# Substitutions in a nanobody against a PepSY-like domain protein

The starting design was a 114-residue nanobody (VHH) modelled against a beta-lactamase-inhibitor-like PepSY-like domain-containing protein from Cytophagales. All structures and binding outcomes here were computed, and none was measured.

Target sequence: MKKVVAILSLVLFAGAMQTSYASNSVIATEIQNDELVKITIDELPAPVKETLATPAYQNWSIEEAFYNKTKDHYELSVKNGAESKTLKFGKDGKEIK

Starting nanobody: DVQLQESGGGLVQAGGSLRLSCAASGSNLSKIMAGWWRQAPGKEREFVARIVGGSAANLADSVKGRFTISIDSAENTLALQMNRLKPEDTAVYYCFASDGGEYWGQGTQVTVSS

Predicted starting complex, target first:
């Protein structure tokens, strides 16, 4: 069980201008990170590779792929020009939204 | 660094066939996403075919049934077999690979005369 904790304090604050942040200390939540294993594209389940080959994904290049051991699913970093995002897939090849 | 070099383009009569080849270095084509795009004069670059992880292939509707994409793992080359060519297939054909970045070949001209 892993979470990414967003520390809400902005490092750009200096001096008195940060008074609202200083007086209301940032609540630190438990920091948990998913356990990701980098994999090659051929190591993805066959249904995932088939989904990625379909026209719906034809404009996305795949930069990296990971198996998420914590959540038991697959994550791909993809790009289309300047746009980038993470796609998530189950072993059955269905995208997780 | 990934490098891609296309070959096999040329002039062919409508109804004919051509086989494009793309030699890759710096990456194993069977372990990544690779494919073919094309660009006709005055048009935007358009998807032709791709193969994912060396096994899952897809082709654009306009070329399904006429074109086939494959990988020769021993030579690390990507191929596009083009049959029943039409004048509309005239374009520069580009090899593409995605392996931690986007890599493109220089392109090979295919011209289909009627």
């Amino acid at each position: 069980m892993k979470k990414v904790v967003a520390i809400l304090s902005l490092v750009l604050f200096a001096g008195a201008m940060q008074t609202s942040y200083a007086s209301n200390s940032v609540i630190a939540t438990e920091i948990q990170n998913d356990e990701l294993v980098k994999i090659t594209i051929d190591e993805l389940p066959a249904p995932v590779k088939e989904t990625l080959a379909t026209p719906a994904y034809q404009n996305w290049s795949i930069e990296e792929a990971f198996y998420n051991k914590t959540k038991d699913h697959y994550e791909l970093s993809v790009k289309n020009g300047a746009e980038s995002k993470t796609l998530k897939f189950g072993k059955d090849g269905k995208e997780i939204k | 660094d990934v490098q891609l070099q296309e070959s096999g383009g040329g002039l062919v009569q409508a109804g004919g066939s051509l086989r494009l080849s793309c030699a890759a270095s710096g990456s194993n084509l069977s372990k990544i996403m690779a494919g073919w795009w094309r660009q006709a004069p005055g048009k935007e670059r358009e998807f032709v075919a791709r193969i994912v992880g060396g096994s899952a292939a897809n082709l654009a509707d306009s070329v399904k049934g006429r074109f086939t994409i494959s990988i020769d793992s021993a030579e690390n080359t990507l191929a596009l077999q083009m049959n029943r060519l039409k004048p509309e297939d005239t374009a520069v054909y580009y090899c593409f690979a995605s392996d931690g970045g986007e890599y493109w070949g220089q392109g090979t001209q295919v011209t289909v005369s009627s």

Numbering runs sequentially along each chain, without an antibody numbering scheme.

The binder's CDR1 met a target helix, where K31 formed a backbone hydrogen bond with target I41 and a salt bridge with target D42. CDR2 covered target K49 to W60, with binder R50 hydrogen-bonding to the backbone there. CDR3 lay along the target strand at S61 to E63. Each candidate was compared with its parent sequence, the best design up to that point.

## S30->H, N58->I and S98->T

Bottom line on S30->H, N58->I and S98->T: much poorer predicted binding. The complex could not be modelled reliably, so the new contacts were unknown. In the parent, binder S30 (CDR1) only grazed target D42, while N58 (CDR2) and S98 (CDR3) hydrogen-bonded to the backbone of target A53 and I62, respectively. Isoleucine cannot make such a side-chain bond, but the failure could not be assigned to any one substitution.

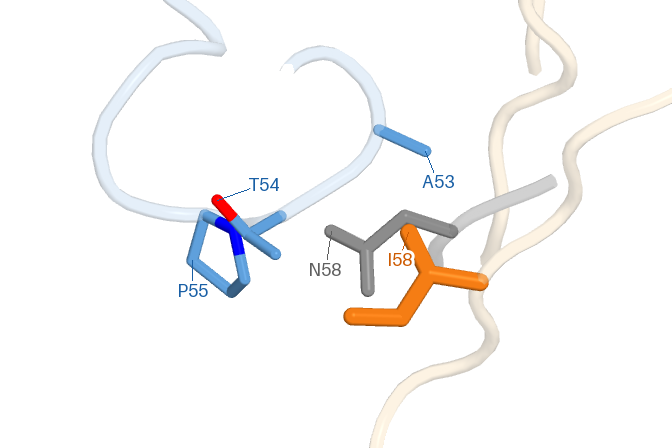
Binder N58->I near target A53, T54 and P55, with the old side chain gray, the new one orange and target residues blue. Each close-up shows one of several predicted models, with close polar atoms joined by dashes; the discussion ignores those that don't recur across predictions.

## S98->V

I'd call S98->V a predicted loser for binding the target. Binder V98 rested against target S61 and E63 but lost serine's hydrogen bond to the I62 backbone. A polar partner for that backbone probably mattered more than the extra nonpolar contact.

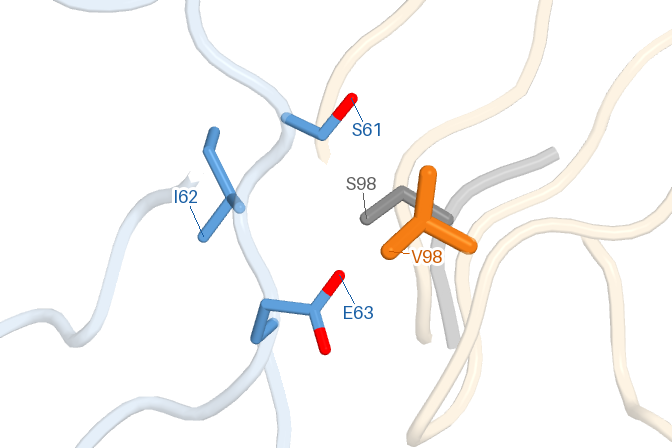
Binder S98->V beside target S61, I62 and E63.

## A57->I and D99->G

If A57->I and D99->G were made, binding to the target would probably be improved. Binder position 57 in CDR2 barely reached target A53 with either side chain. In CDR3, D99 had only skimmed target I62 and E63, whereas G99 formed a backbone hydrogen bond with I62. Removing a negative charge near E63 may also have helped, though neither substitution was tested alone. Both entered the parent sequence.

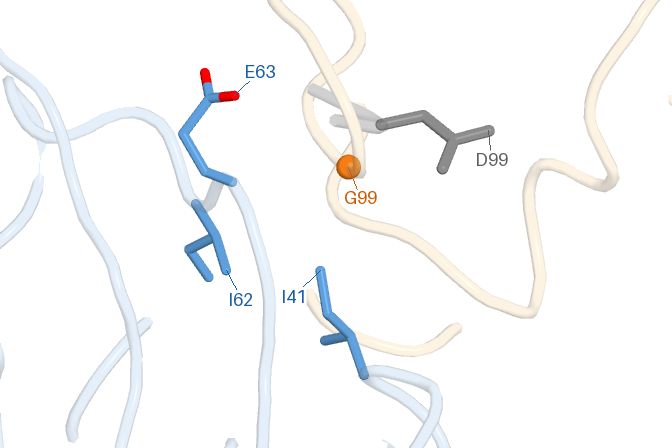
Binder D99->G beside target I41, I62 and E63.

## S30->N

Our calculations indicated that S30->N was neutral toward complex formation. Binder position 30 stayed at the fringe of target D42. Its neighbor K31 gained contact with target T40 without evident benefit, and the parent was kept.

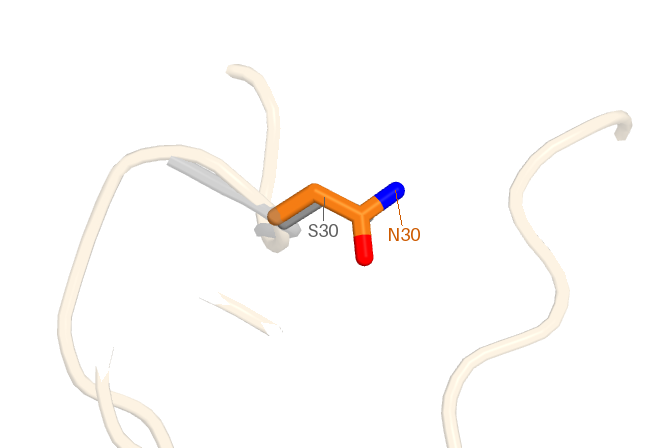
Binder S30->N, with no target residue close enough to be drawn.

## S30->T and G101->D

Bottom line on S30->T and G101->D: far poorer binding in the prediction. Binder T30 remained marginal to target D42. In CDR3, G101 had lightly touched target I62 and E63, and D101 instead formed a salt bridge with target K79. The contacts did not explain the loss, although a carboxylate near E63, or reduced loop flexibility, might have outweighed the new bridge.

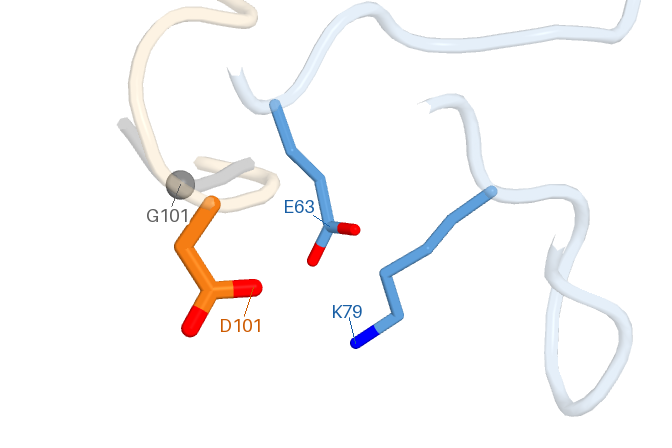
Binder G101->D with target E63 and K79.

## G99->Y

I'd call G99->Y a big winner for predicted binding. Binder Y99 kept glycine's backbone bond to target I62, laid its ring against target T40, I41, I62, E63 and E64, and hydrogen-bonded to the I39 backbone. Binder G100 also gained a backbone bond to I62, and K31 reached target T40.

The ring apparently filled the space between the target's I39 to I41 segment and its strand, covering surface that glycine had left open. This candidate became the parent.

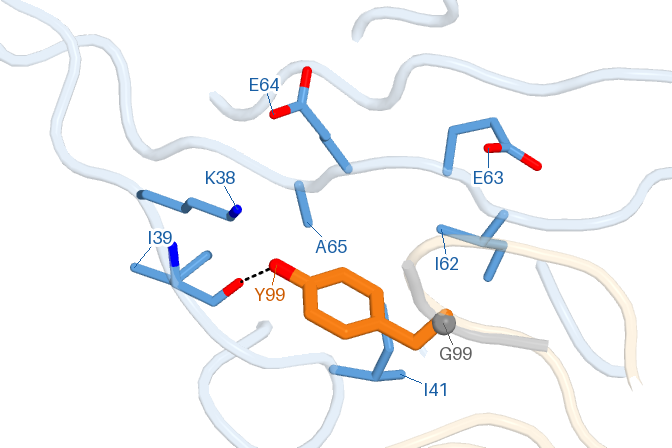
Binder G99->Y among target K38, I39, I41 and I62 to A65.

## S30->N, A34->V and N58->Q

With S30->N, A34->V and N58->Q, binding would probably be improved. Binder N30 still only brushed target D42, and position 34 in CDR1 had no consistent target contact before or after. Binder Q58 gave up asparagine's bond to the target A53 backbone, but lay against A53 and T54 and hydrogen-bonded to the target's own Q58. Binder G53 gained a backbone bond to target K49, while R50 lost contact with target A53.

Glutamine's longer reach was a plausible cause, but an internal effect of V34 could not be excluded. All three substitutions were carried forward.

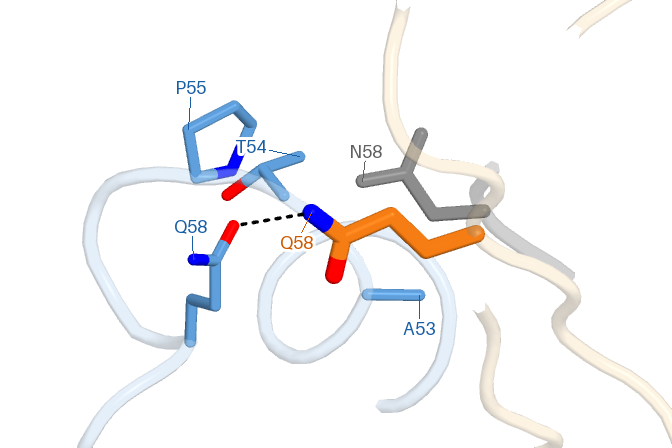
Binder N58->Q near target A53, T54, P55 and Q58.

## V52->I, Y99->M and G100->S

Our calculations indicated that V52->I, Y99->M and G100->S together disfavored complex formation. In CDR2, binder I52 kept valine's contacts with target L52 and A53 but not K49, and binder G53 lost its bond to K49. M99 only skimmed target I62 and E63, and S100 retained the backbone bond to E63 but not to I62. A new bond from binder G101 to E63 did not compensate. Losing the ring was a likely contributor, though it was not isolated.

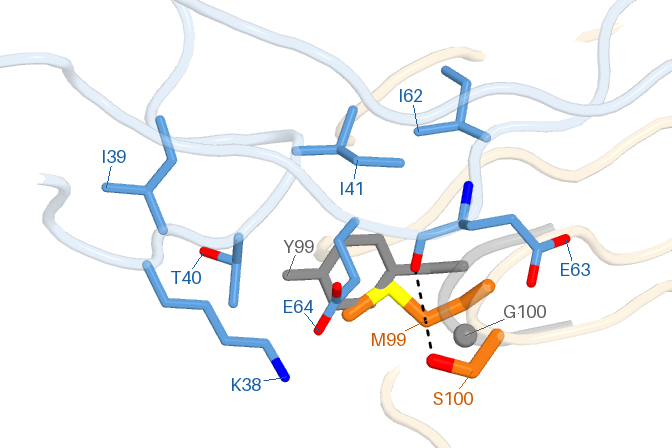
Binder Y99->M and G100->S beside target K38 to I41 and I62 to E64.

## Y99->F

Bottom line on Y99->F: predicted binding essentially unaffected. Binder F99 lost the hydrogen bond to the target I39 backbone, but kept the ring contacts and the backbone bond to I62, and also touched target A65. This suggested that the ring mattered more than the hydroxyl. The parent retained Y99.

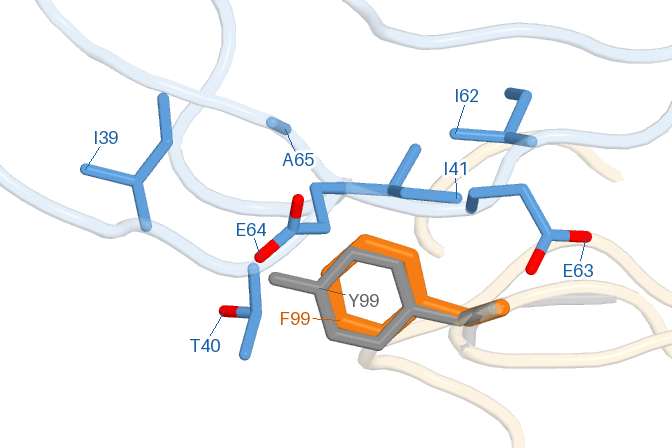
Binder Y99->F among target I39 to I41 and I62 to A65.

## N30->D and A56->L

I'd call N30->D with A56->L a loser for binding in the model. Binder D30 stayed at the edge of target D42, though now with a like charge. In CDR2, L56 met the same target helix residues as alanine, K49 and E50, while binder G53 lost its bond to K49. Leucine may have nudged the loop away, but charge repulsion could also have contributed.

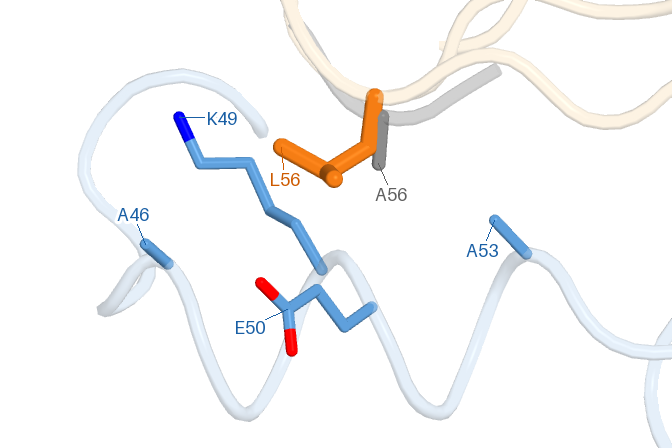
Binder A56->L against target A46, K49, E50 and A53.

## I57->V and Y99->R

If I57->V and Y99->R were made, binding would probably be severely compromised. Binder position 57 remained peripheral to target A53. R99 lost tyrosine's packing and hydrogen bonds, hardly reaching target I62 and E63, and binder G100 lost its bond to I62. Position 99 was the likelier cause: despite the nearby target glutamates, a flexible positive side chain did not reproduce the ring's fit.

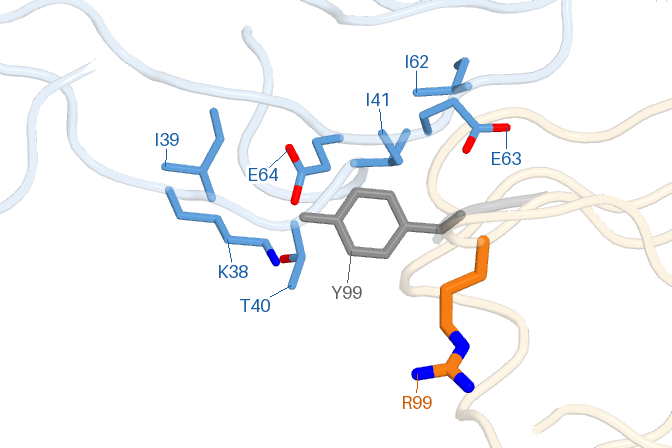
Binder Y99->R beside target K38 to I41 and I62 to E64.

## N30->S, R50->K and G101->P

Our calculations indicated that N30->S, R50->K and G101->P were jointly neutral toward complex formation. In this parent, binder R50 bonded to the backbone of target L52 and T54 and leaned on target Q58, whereas K50 kept only the L52 bond. Binder S30 still grazed target D42, and P101 lost glycine's faint contact with the strand. Binder E102 gained a hydrogen bond to target S61 as K31 lost touch with target T40. Gains may have offset losses, and the parent was kept.

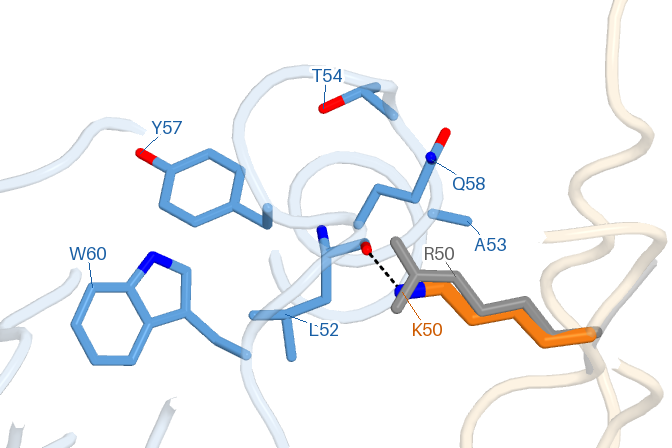
Binder R50->K near target L52, A53, T54, Y57, Q58 and W60.

## N30->R, G53->A and A56->T

Bottom line on N30->R, G53->A and A56->T: much weaker computed binding. Binder R30 remained marginal to target D42. Binder A53 traded glycine's bond to target K49 for packing against I41, D42 and K49, and T56 added target A53 to its K49 and E50 contacts. Meanwhile, binder K31 lost its T40 contact and its backbone bond to target I41, and V52 lost target L52. Extra bulk in CDR2 may have displaced the binder from its close fit.

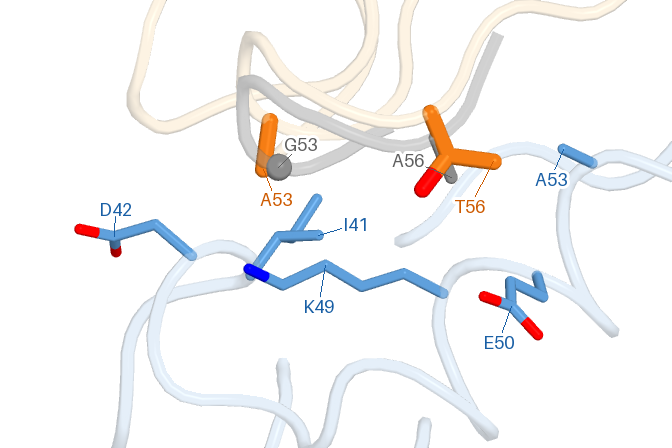
Binder A56->T and G53->A against target I41, D42, K49, E50 and A53.

## A56->R

I'd call A56->R a heavy loser for predicted binding. No dependable binding geometry emerged, so arginine's contacts could not be read. Binder A56 had sat directly against target K49 and E50. Leucine and threonine here had also appeared in poorer candidates, suggesting too little room for a larger side chain, even one that might pair with E50.

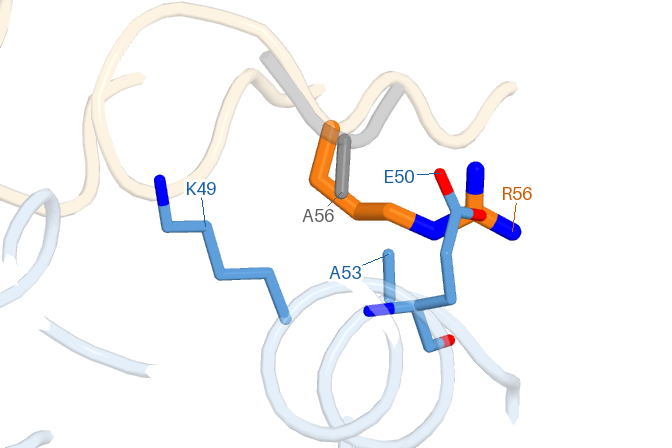
Binder A56->R, laid onto the parent's pose, near target K49, E50 and A53.

## N30->G, R50->K and E102->Y

With N30->G, R50->K and E102->Y, binding would probably be about the same. Binder G30 remained peripheral to target D42, and K50 again kept only the bond to the target L52 backbone. In CDR3, Y102 lay against target S61 as glutamate had, suggesting that this contact did not require a charge. The parent stood.

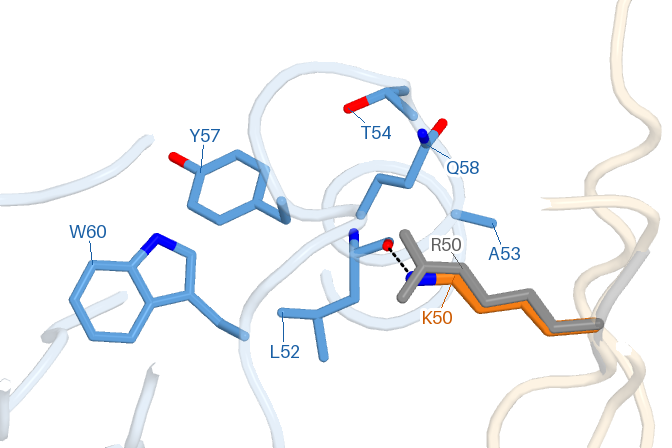
Binder R50->K with target L52 to T54, Y57, Q58 and W60.

## I57->K

Our calculations indicated that I57->K was neutral toward complex formation. Both binder side chains scarcely touched target A53, which probably explained why a charged residue could replace a hydrophobic one. The parent kept I57.

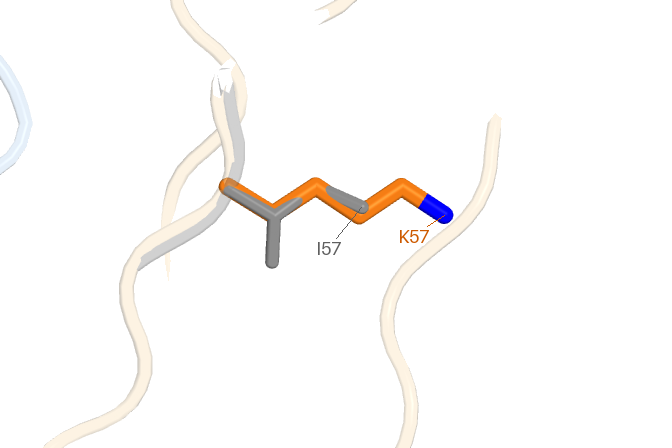
Binder I57->K, with no target residue near enough to be shown.

## N30->Y, S98->G and Y99->I

Bottom line on N30->Y, S98->G and Y99->I: sharply poorer predicted binding. Binder Y30 only brushed target D42, as asparagine had. G98 lost serine's contact with target S61 and its bond to the I62 backbone, and I99 retained only the contact with target I41. Binder G101 gained a backbone bond to target E63, but the combined losses at 98 and 99 probably outweighed it.

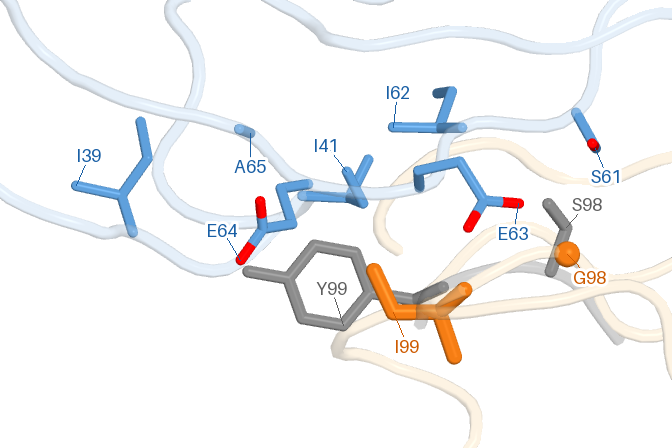
Binder Y99->I and S98->G beside target I39, I41 and S61 to A65.

## S98->N

I'd call S98->N neutral for predicted binding. Like serine, and unlike valine, binder N98 both touched target S61 and hydrogen-bonded to the I62 backbone. Binder Y99 lost its backbone bond to I62 but gained packing and a hydrogen bond at target A65, and E102 bonded to target S61. The result supported a role for a hydrogen-bonding side chain at 98. The parent kept serine.

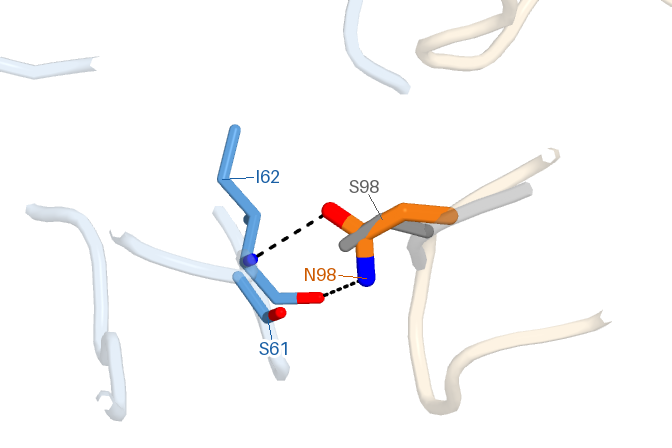
Binder S98->N beside target S61 and I62.

## The best design and what the target wants

The best design carried S30->N, A34->V, A57->I, N58->Q and D99->Y, the last by way of glycine. Its interface was modelled with confidence, and it was predicted to bind far better than the start.

Final nanobody: DVQLQESGGGLVQAGGSLRLSCAASGSNLNKIMVGWWRQAPGKEREFVARIVGGSAIQLADSVKGRFTISIDSAENTLALQMNRLKPEDTAVYYCFASYGGEYWGQGTQVTVSS

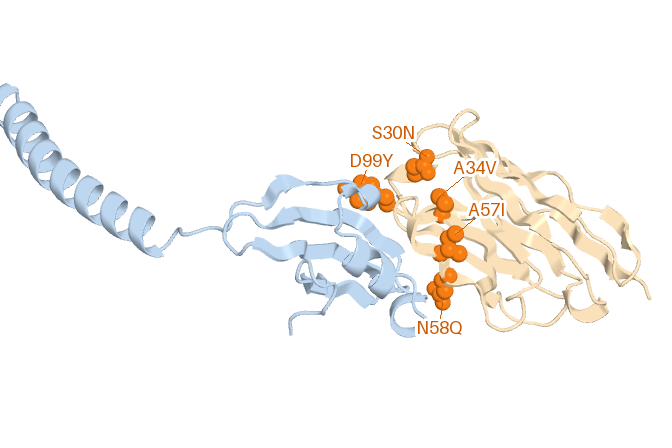
The whole final complex, with the target pale blue, the binder pale orange and side chains that differ from the start as orange spheres.

The predictions favored, above all, an aromatic ring at binder position 99, either tyrosine or phenylalanine, between target I39 to I41 and the I62 to E64 strand. Beside it, they favored serine or asparagine at 98 to bond to the target I62 backbone. The best design also kept G100, whose backbone paired with that strand.

Against the target helix at K49 and E50, the predictions favored small residues, binder A56 and probably G53, alongside V52. Binder Q58 appeared to suit target A53, T54 and Q58, though its effect was never isolated. Arginine or lysine at binder 50 could bond to the target L52 backbone, and binder K31 held the target's T40 to D42 segment. Binder positions 30 and 57 lay at the margin and tolerated some variation.

The predictions argued against valine at binder 98 and arginine at 56. Less certainly, because these came in combinations, they disfavored non-aromatic replacements for the ring at 99, other added bulk at 53 or 56, and aspartate at 101.